Client: How does the starting design sit against its target?
Target, CutC of family PF03932, possibly a single domain: MFTFEACVKNLKEALKAEKLGANRIELCDNLSEGGTTPSYGTIIMAKQKLNIPIMVIVRPRGGDFLYSDVEFEIMKKEIELCKSLGIYGVVFGILNEDKNIDVKRTKDLVDLAKPMQVTFNMAFDEVYDKEKALEQLIKIGVDRVLTKGGAASATDGKEIIKNLIKKSNGKIIILPGGDITKNNYEAFGKYVGAEEFHGTKIVGKLD
Starting nanobody, numbered sequentially along the chain: DVQLQASGGGSVQAGGSLRLSCVASQNILSYAENGWYRQVPGSQRERVALIEGGYTEYAGSVEGRFTISRDNAKNSIYLQMNNLKPEDSAVYYCRALYRGAYWGQGTQVTVSS

In silico complex, binder last:
Amino acid sequence: MFTFEACVKNLKEALKAEKLGANRIELCDNLSEGGTTPSYGTIIMAKQKLNIPIMVIVRPRGGDFLYSDVEFEIMKKEIELCKSLGIYGVVFGILNEDKNIDVKRTKDLVDLAKPMQVTFNMAFDEVYDKEKALEQLIKIGVDRVLTKGGAASATDGKEIIKNLIKKSNGKIIILPGGDITKNNYEAFGKYVGAEEFHGTKIVGKLD
Amino acid sequence: DVQLQASGGGSVQAGGSLRLSCVASQNILSYAENGWYRQVPGSQRERVALIEGGYTEYAGSVEGRFTISRDNAKNSIYLQMNNLKPEDSAVYYCRALYRGAYWGQGTQVTVSS
């Protein structure tokens, strides 16, 4: 029994992903930039039209995860909006200049997002000491970590992902992503011990 | 810190029904990933039902016979098990994932032929 989180770039893809068997979606815009926060109208209509849980990406721009004070304020407002709309969860990631988790600002956003679920995004892949970062995210109260194991794909990062799953000890979900499809998820999941997968093709072609 | 307490196990004949209950100590189940798992001695624990938000999912072996539900006012999830088979005999565990993973203690289900 596996959980498929489809990464989608608009409402049309979200609806198709649900029809194709997705168990949850990550609702994004601008997937060519790795995903940015979708518009208010997209979020509202997704909430109204979908029956599966919605994770909304909270990412004010593409590029790095080193956000200014103004960008951080934008992220807070987007989380407040999602919370007021009854959205199931949010996805974000913030790093310090030294390629570590920004623990203080991450905790501030996680606390603000309560009671919503929180996924820490692929900013995690840029962190050098992933085991320390995982311990920090567990302590903060993050529900999931989206990762490809610091590699070009989840398959290439499978040894790191397997170790992170072991180290999590059931206290946080490691959510593998990066070139995981309906054709490779089962063998990959059995190897690393994952039951949840993230991908743009995890339930097949959406365009 | 969330505590889960599972109950409702017992013995029934094949074709019978049981309803399992799991009560959470805090009002978080509407935002948790909630599930029922089962384990026979010597085997891995398997997830048989999931409820996350308004969404439900079932293992193929129990689909159409088991129903998971949530009552937020009672901080509870349930597993209605109908048309029980001897293969359904196991210890059943509830789990809630919300800022950590929380497990109930097991409740035994025994189905005789």

Consultant: All structures and outcomes here are computed estimates, and none has been measured. The binder's CDR1 and CDR3 lie against target Pro115 and Gln117, with binder Arg99 reaching several backbone groups and target Asp143. CDR2 covers target Asn23, Pro53 and Tyr88, while framework Arg47 meets the target's N-terminus. Binder Glu33 pairs with target Arg144.

Client: In the first trial, is Gly54Ser predicted to strengthen or weaken binding?

Consultant: Predicted to weaken it greatly, with no reliable pose emerging. This CDR2 glycine has no steady target contact, so contacts don't explain the loss. The loop may need a backbone shape that glycine adopts more easily.

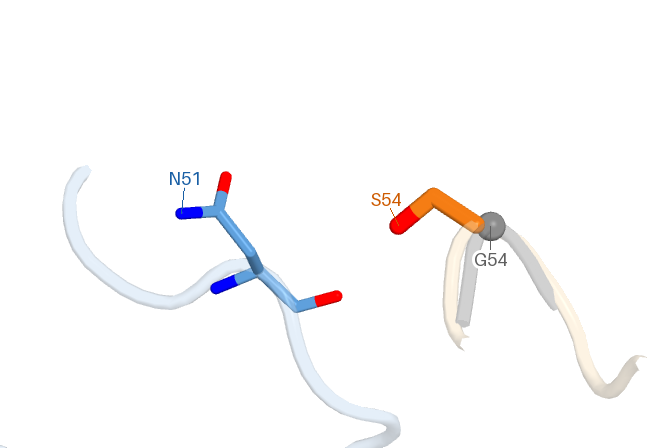
Gly54Ser is laid onto the earlier pose near target Asn51, with the old side chain gray, the new one orange and target residues blue. Dashes in these pictures mark polar contacts in a single prediction; a bond that most other predictions lack is treated as absent in the text.

Client: How does Tyr31Phe look for binding?

Consultant: Unremarkable, with predicted binding about the same, so Tyr31 stays. Both CDR1 rings rest on target Pro115 and keep a backbone hydrogen bond to Gln117. Phenylalanine adds target Tyr88 and Met116, while binder Tyr55 loses some packing. The hydroxyl appears dispensable.

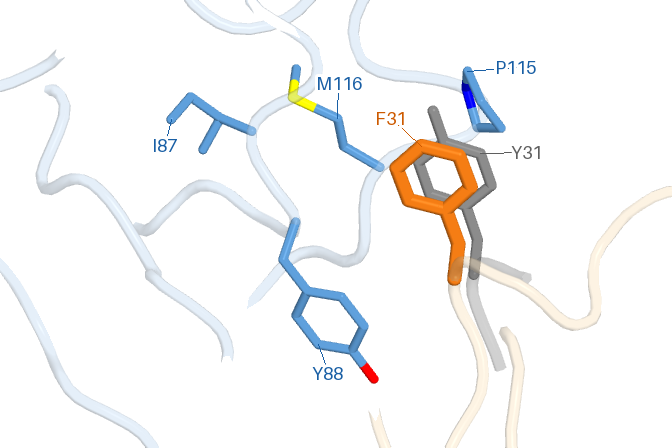
Tyr31Phe is shown with target Ile87, Tyr88, Pro115 and Met116.

Client: Is Glu52Tyr worth pursuing?

Consultant: Yes, it is predicted to bind better and becomes the running best. The CDR2 glutamate forms salt bridges with target Arg24 and Arg144 and a hydrogen bond to Tyr88. Tyrosine gives these up but still lies against target Pro53 and Tyr88. Binder Arg47 gains a salt bridge to target Glu196, and binder Tyr55 bonds to the backbone of target Asn51, though two hydrogen bonds around target Pro115 and Gln117 go. A broad ring may suit this proline and aromatic surface better than a charge.

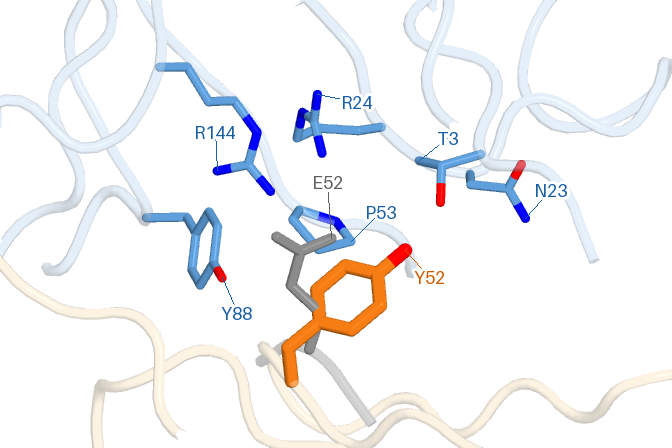
Glu52Tyr is shown with target Asn23, Arg24, Pro53, Tyr88 and Arg144.

Client: Is Tyr98Arg predicted to strengthen or weaken binding?

Consultant: Predicted to weaken it sharply against the running best, and its placement is uncertain. The CDR3 tyrosine rests on target Pro115. A flexible, charged chain probably replaces that flat surface poorly.

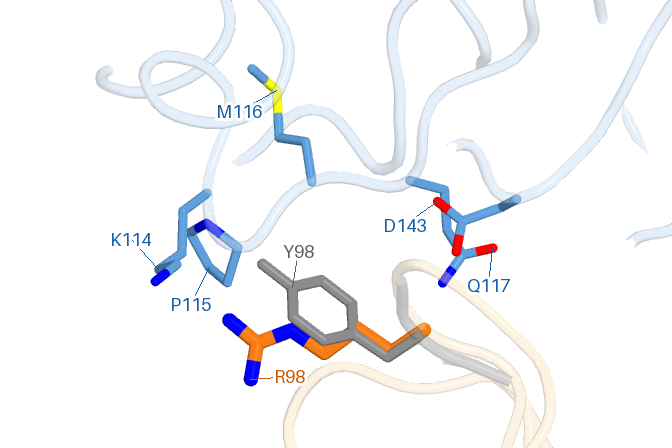
Tyr98Arg is laid onto the earlier pose beside target Lys114, Pro115, Met116 and Gln117.

Client: How does Gly100Arg look?

Consultant: Very poor; predicted binding deteriorates and no dependable pose appears. This CDR3 glycine only grazes target Gly141, Asp143 and Lys171. Arginine might crowd that spot, repel the lysine or distort the loop.

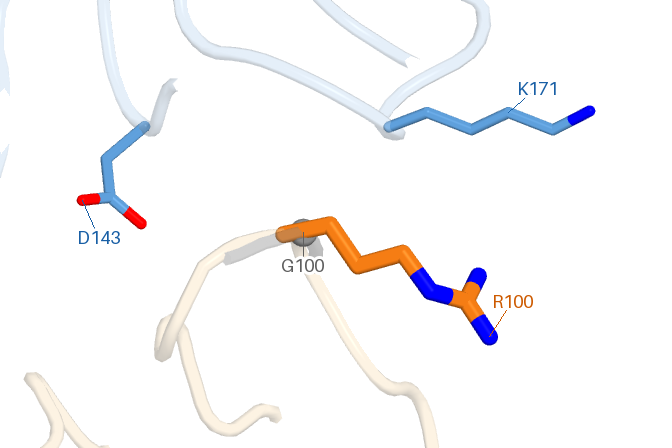
Gly100Arg is laid onto the earlier pose near target Asp143 and Lys171.

Client: Is Ala32Lys worth pursuing?

Consultant: No, it is expected to bind far worse, with no trustworthy placement. The CDR1 alanine makes no consistent target contact, so the cause is unclear. A long, charged chain may disturb the binder's own loops.

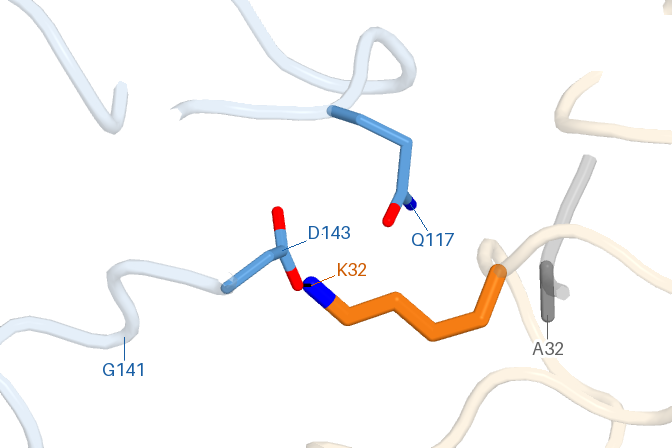
Ala32Lys is shown with target Gln117, Gly141 and Asp143.

Client: Is Tyr52Leu predicted to strengthen or weaken binding?

Consultant: Predicted to weaken it greatly, so Tyr52 stays. Leucine still touches target Pro53 and Tyr88, but binder Arg47, Leu50 and Tyr55 lose contacts with target Glu195, Met1 and Asn51, respectively. Being hydrophobic seems insufficient here; tyrosine's size and shape may keep its neighbors seated.

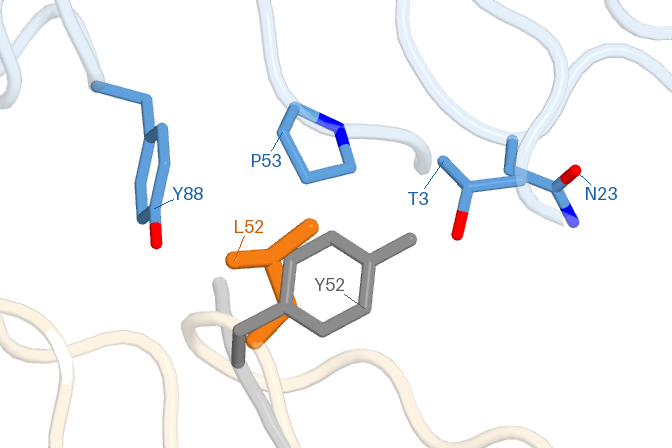
Tyr52Leu is shown with target Thr3, Asn23, Pro53 and Tyr88.

Client: How does Leu50Ile look?

Consultant: Unremarkable, with modelled binding essentially unchanged, and Leu50 is kept. Either CDR2 side chain nestles against target Met1. Binder Arg47 and Tyr55 lose some contact with target Glu195 and Asn51, apparently at little cost.

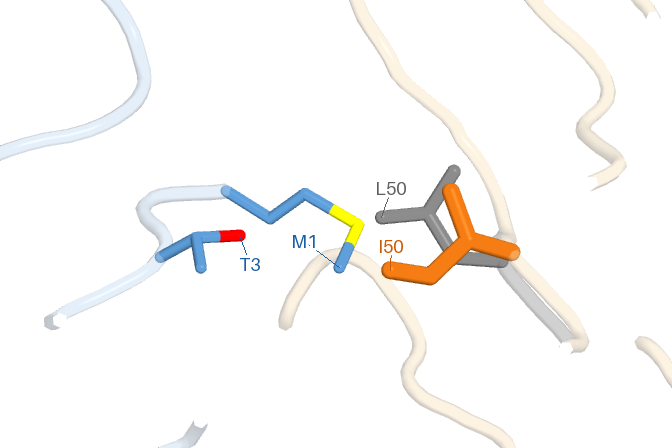
Leu50Ile is shown with target Met1 and Thr3.

Client: Is Ala59Val worth pursuing?

Consultant: No, it is predicted to bind worse. Both residues touch target Met1 from CDR2, but with valine, binder Arg47 loses its salt bridge to target Glu196. The extra bulk may shift this edge of the interface.

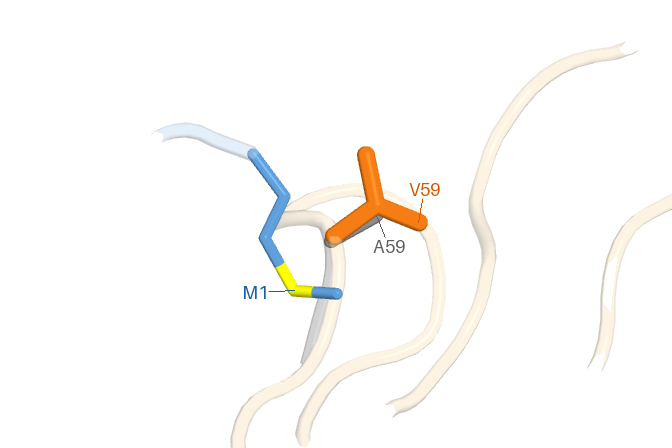
Ala59Val is shown with target Met1.

Client: Is Leu50Phe predicted to strengthen or weaken binding?

Consultant: Predicted to weaken it. Phenylalanine keeps the contact with target Met1, and binder Tyr52 even gains a hydrogen bond to the backbone of target Asn23, so contacts don't account for the drop. Since isoleucine is tolerated, the site may prefer a medium aliphatic chain to a ring.

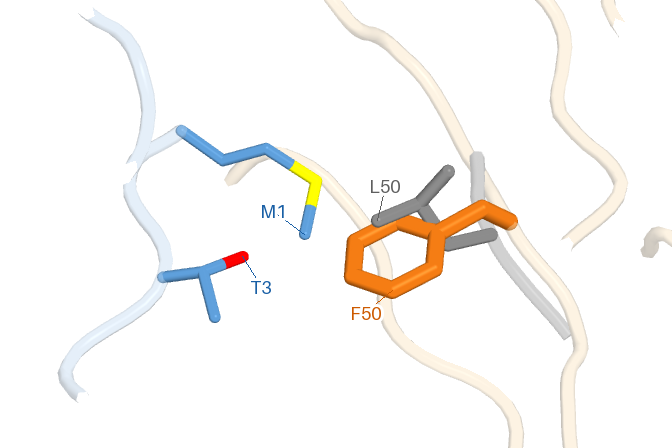
Leu50Phe is shown with target Met1 and Thr3.

Client: How does Arg99Lys look?

Consultant: Very poor; computed binding falls steeply and the pose becomes uncertain. In the running best, this CDR3 arginine hydrogen-bonds to the backbones of target Val110 and Met116, lies against Val110 and Gly141, and pairs with Asp143. Lysine keeps the charge, so arginine's reach and its broad, hydrogen-donating tip probably matter.

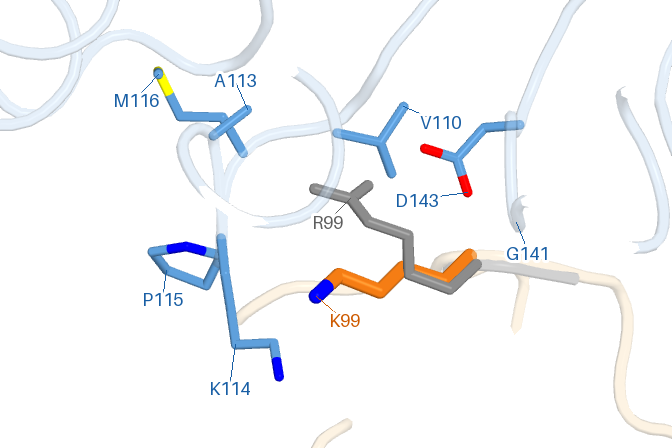
Arg99Lys is laid onto the earlier pose among target Val110, Met116, Gly141 and Asp143.

Client: Is Gly100Lys worth pursuing?

Consultant: No, it is predicted to bind far worse, again without a credible pose. Like arginine, it puts a long positive chain where glycine skims target Lys171. These two edits cannot separate the effects of charge, bulk and lost flexibility.

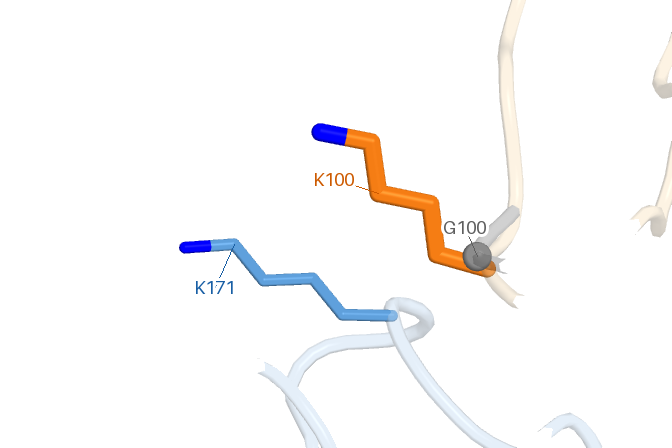
Gly100Lys is laid onto the earlier pose near target Lys171.

Client: Is Leu97Phe predicted to strengthen or weaken binding?

Consultant: Predicted to strengthen it, and it joins Glu52Tyr in the running best. This CDR3 position keeps its backbone hydrogen bond to target Gln117 and its packing against Asp143 and Ile173, while the ring also reaches Ile172. It plausibly covers this partly hydrophobic patch more fully. Elsewhere, binder Tyr55 moves from target Asn51 to Asn23, binder Arg99 bonds to the backbone of target Gly141, and binder Arg47 loses its salt bridge to target Glu196.

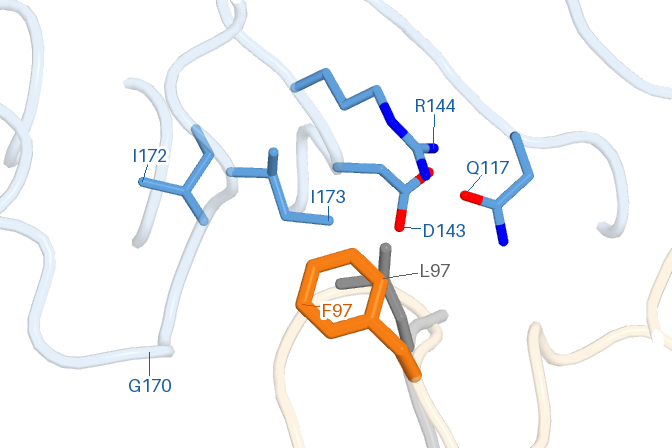
Leu97Phe is shown with target Gln117, Asp143, Ile172 and Ile173.

Client: How does Glu57Asn look?

Consultant: Promising: predicted binding improves, and the edit is added to the running best. The CDR2 glutamate touches target Met1 and hydrogen-bonds to Asn23. Asparagine keeps Met1 but bonds to the backbone of target Phe2 instead, and binder Arg47 gains a bond to the backbone of target Glu195. A shorter, neutral amide may fit the exposed N-terminal backbone better.

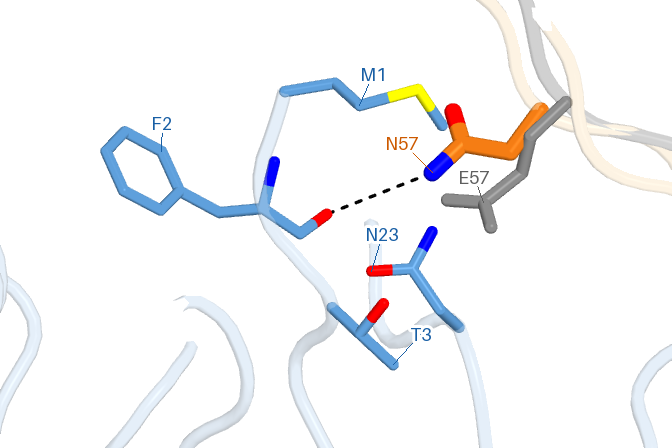
Glu57Asn is shown with target Met1, Phe2, Thr3 and Asn23.

Client: Is Arg99Glu worth pursuing?

Consultant: No, it is expected to bind far worse. Glutamate finds a salt bridge with target Lys114 and keeps contact with Gly141 and Asp143, but loses arginine's packing and hydrogen bond at Val110. A carboxylate cannot donate to backbone carbonyls. Together with the lysine result, this suggests a need for arginine specifically.

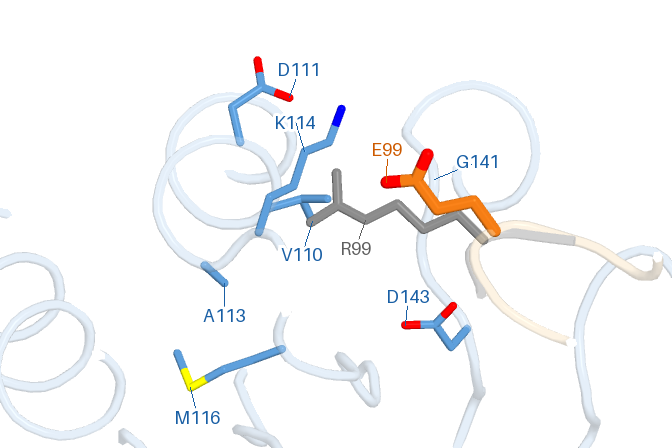
Arg99Glu is shown with target Val110, Lys114, Gly141 and Asp143.

Client: Which design comes out best overall?

Consultant: Glu52Tyr+Leu97Phe+Glu57Asn, which has a confidently modelled interface and is predicted to bind far better than the start.
Its sequence: DVQLQASGGGSVQAGGSLRLSCVASQNILSYAENGWYRQVPGSQRERVALIYGGYTNYAGSVEGRFTISRDNAKNSIYLQMNNLKPEDSAVYYCRAFYRGAYWGQGTQVTVSS

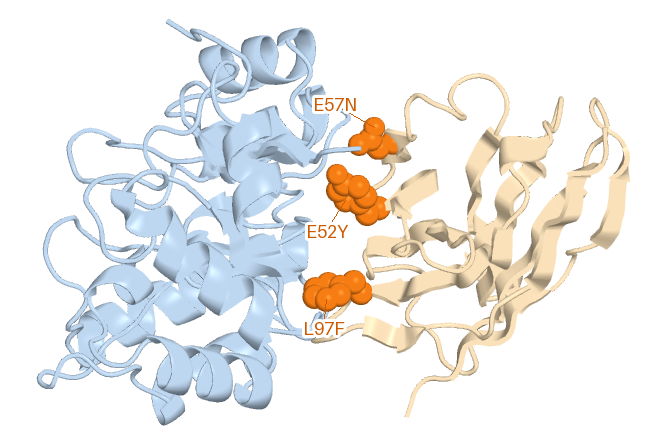
The final complex shows the target pale blue, the binder pale orange and the changed side chains as orange spheres.

Client: What does this target want from a binder?

Consultant: The predictions favor aromatic rings on its shallow nonpolar patches: binder Tyr52 on target Pro53 and Tyr88, binder Phe97 on target Ile172 and Ile173, and binder Tyr98 and either Tyr31 or Phe31 on target Pro115. They favor arginine at binder position 99, bonding to the backbone of target Val110. Around target Met1, they prefer the binder's neutral Asn57, small Ala59 and leucine or isoleucine at 50. Binder Glu33, Arg47 and Tyr55 also contribute contacts, with target Arg144, Glu195 and Asn23 respectively, though no trial tests them directly.

They argue for keeping binder Gly54 and Gly100, and against long positive chains at 32, 98 or 100, leucine at 52, and added bulk at 50 or 59. A salt bridge alone is a poor guide here: the modelled interface improves after giving up two at binder position 52 and deteriorates despite a new one at 99.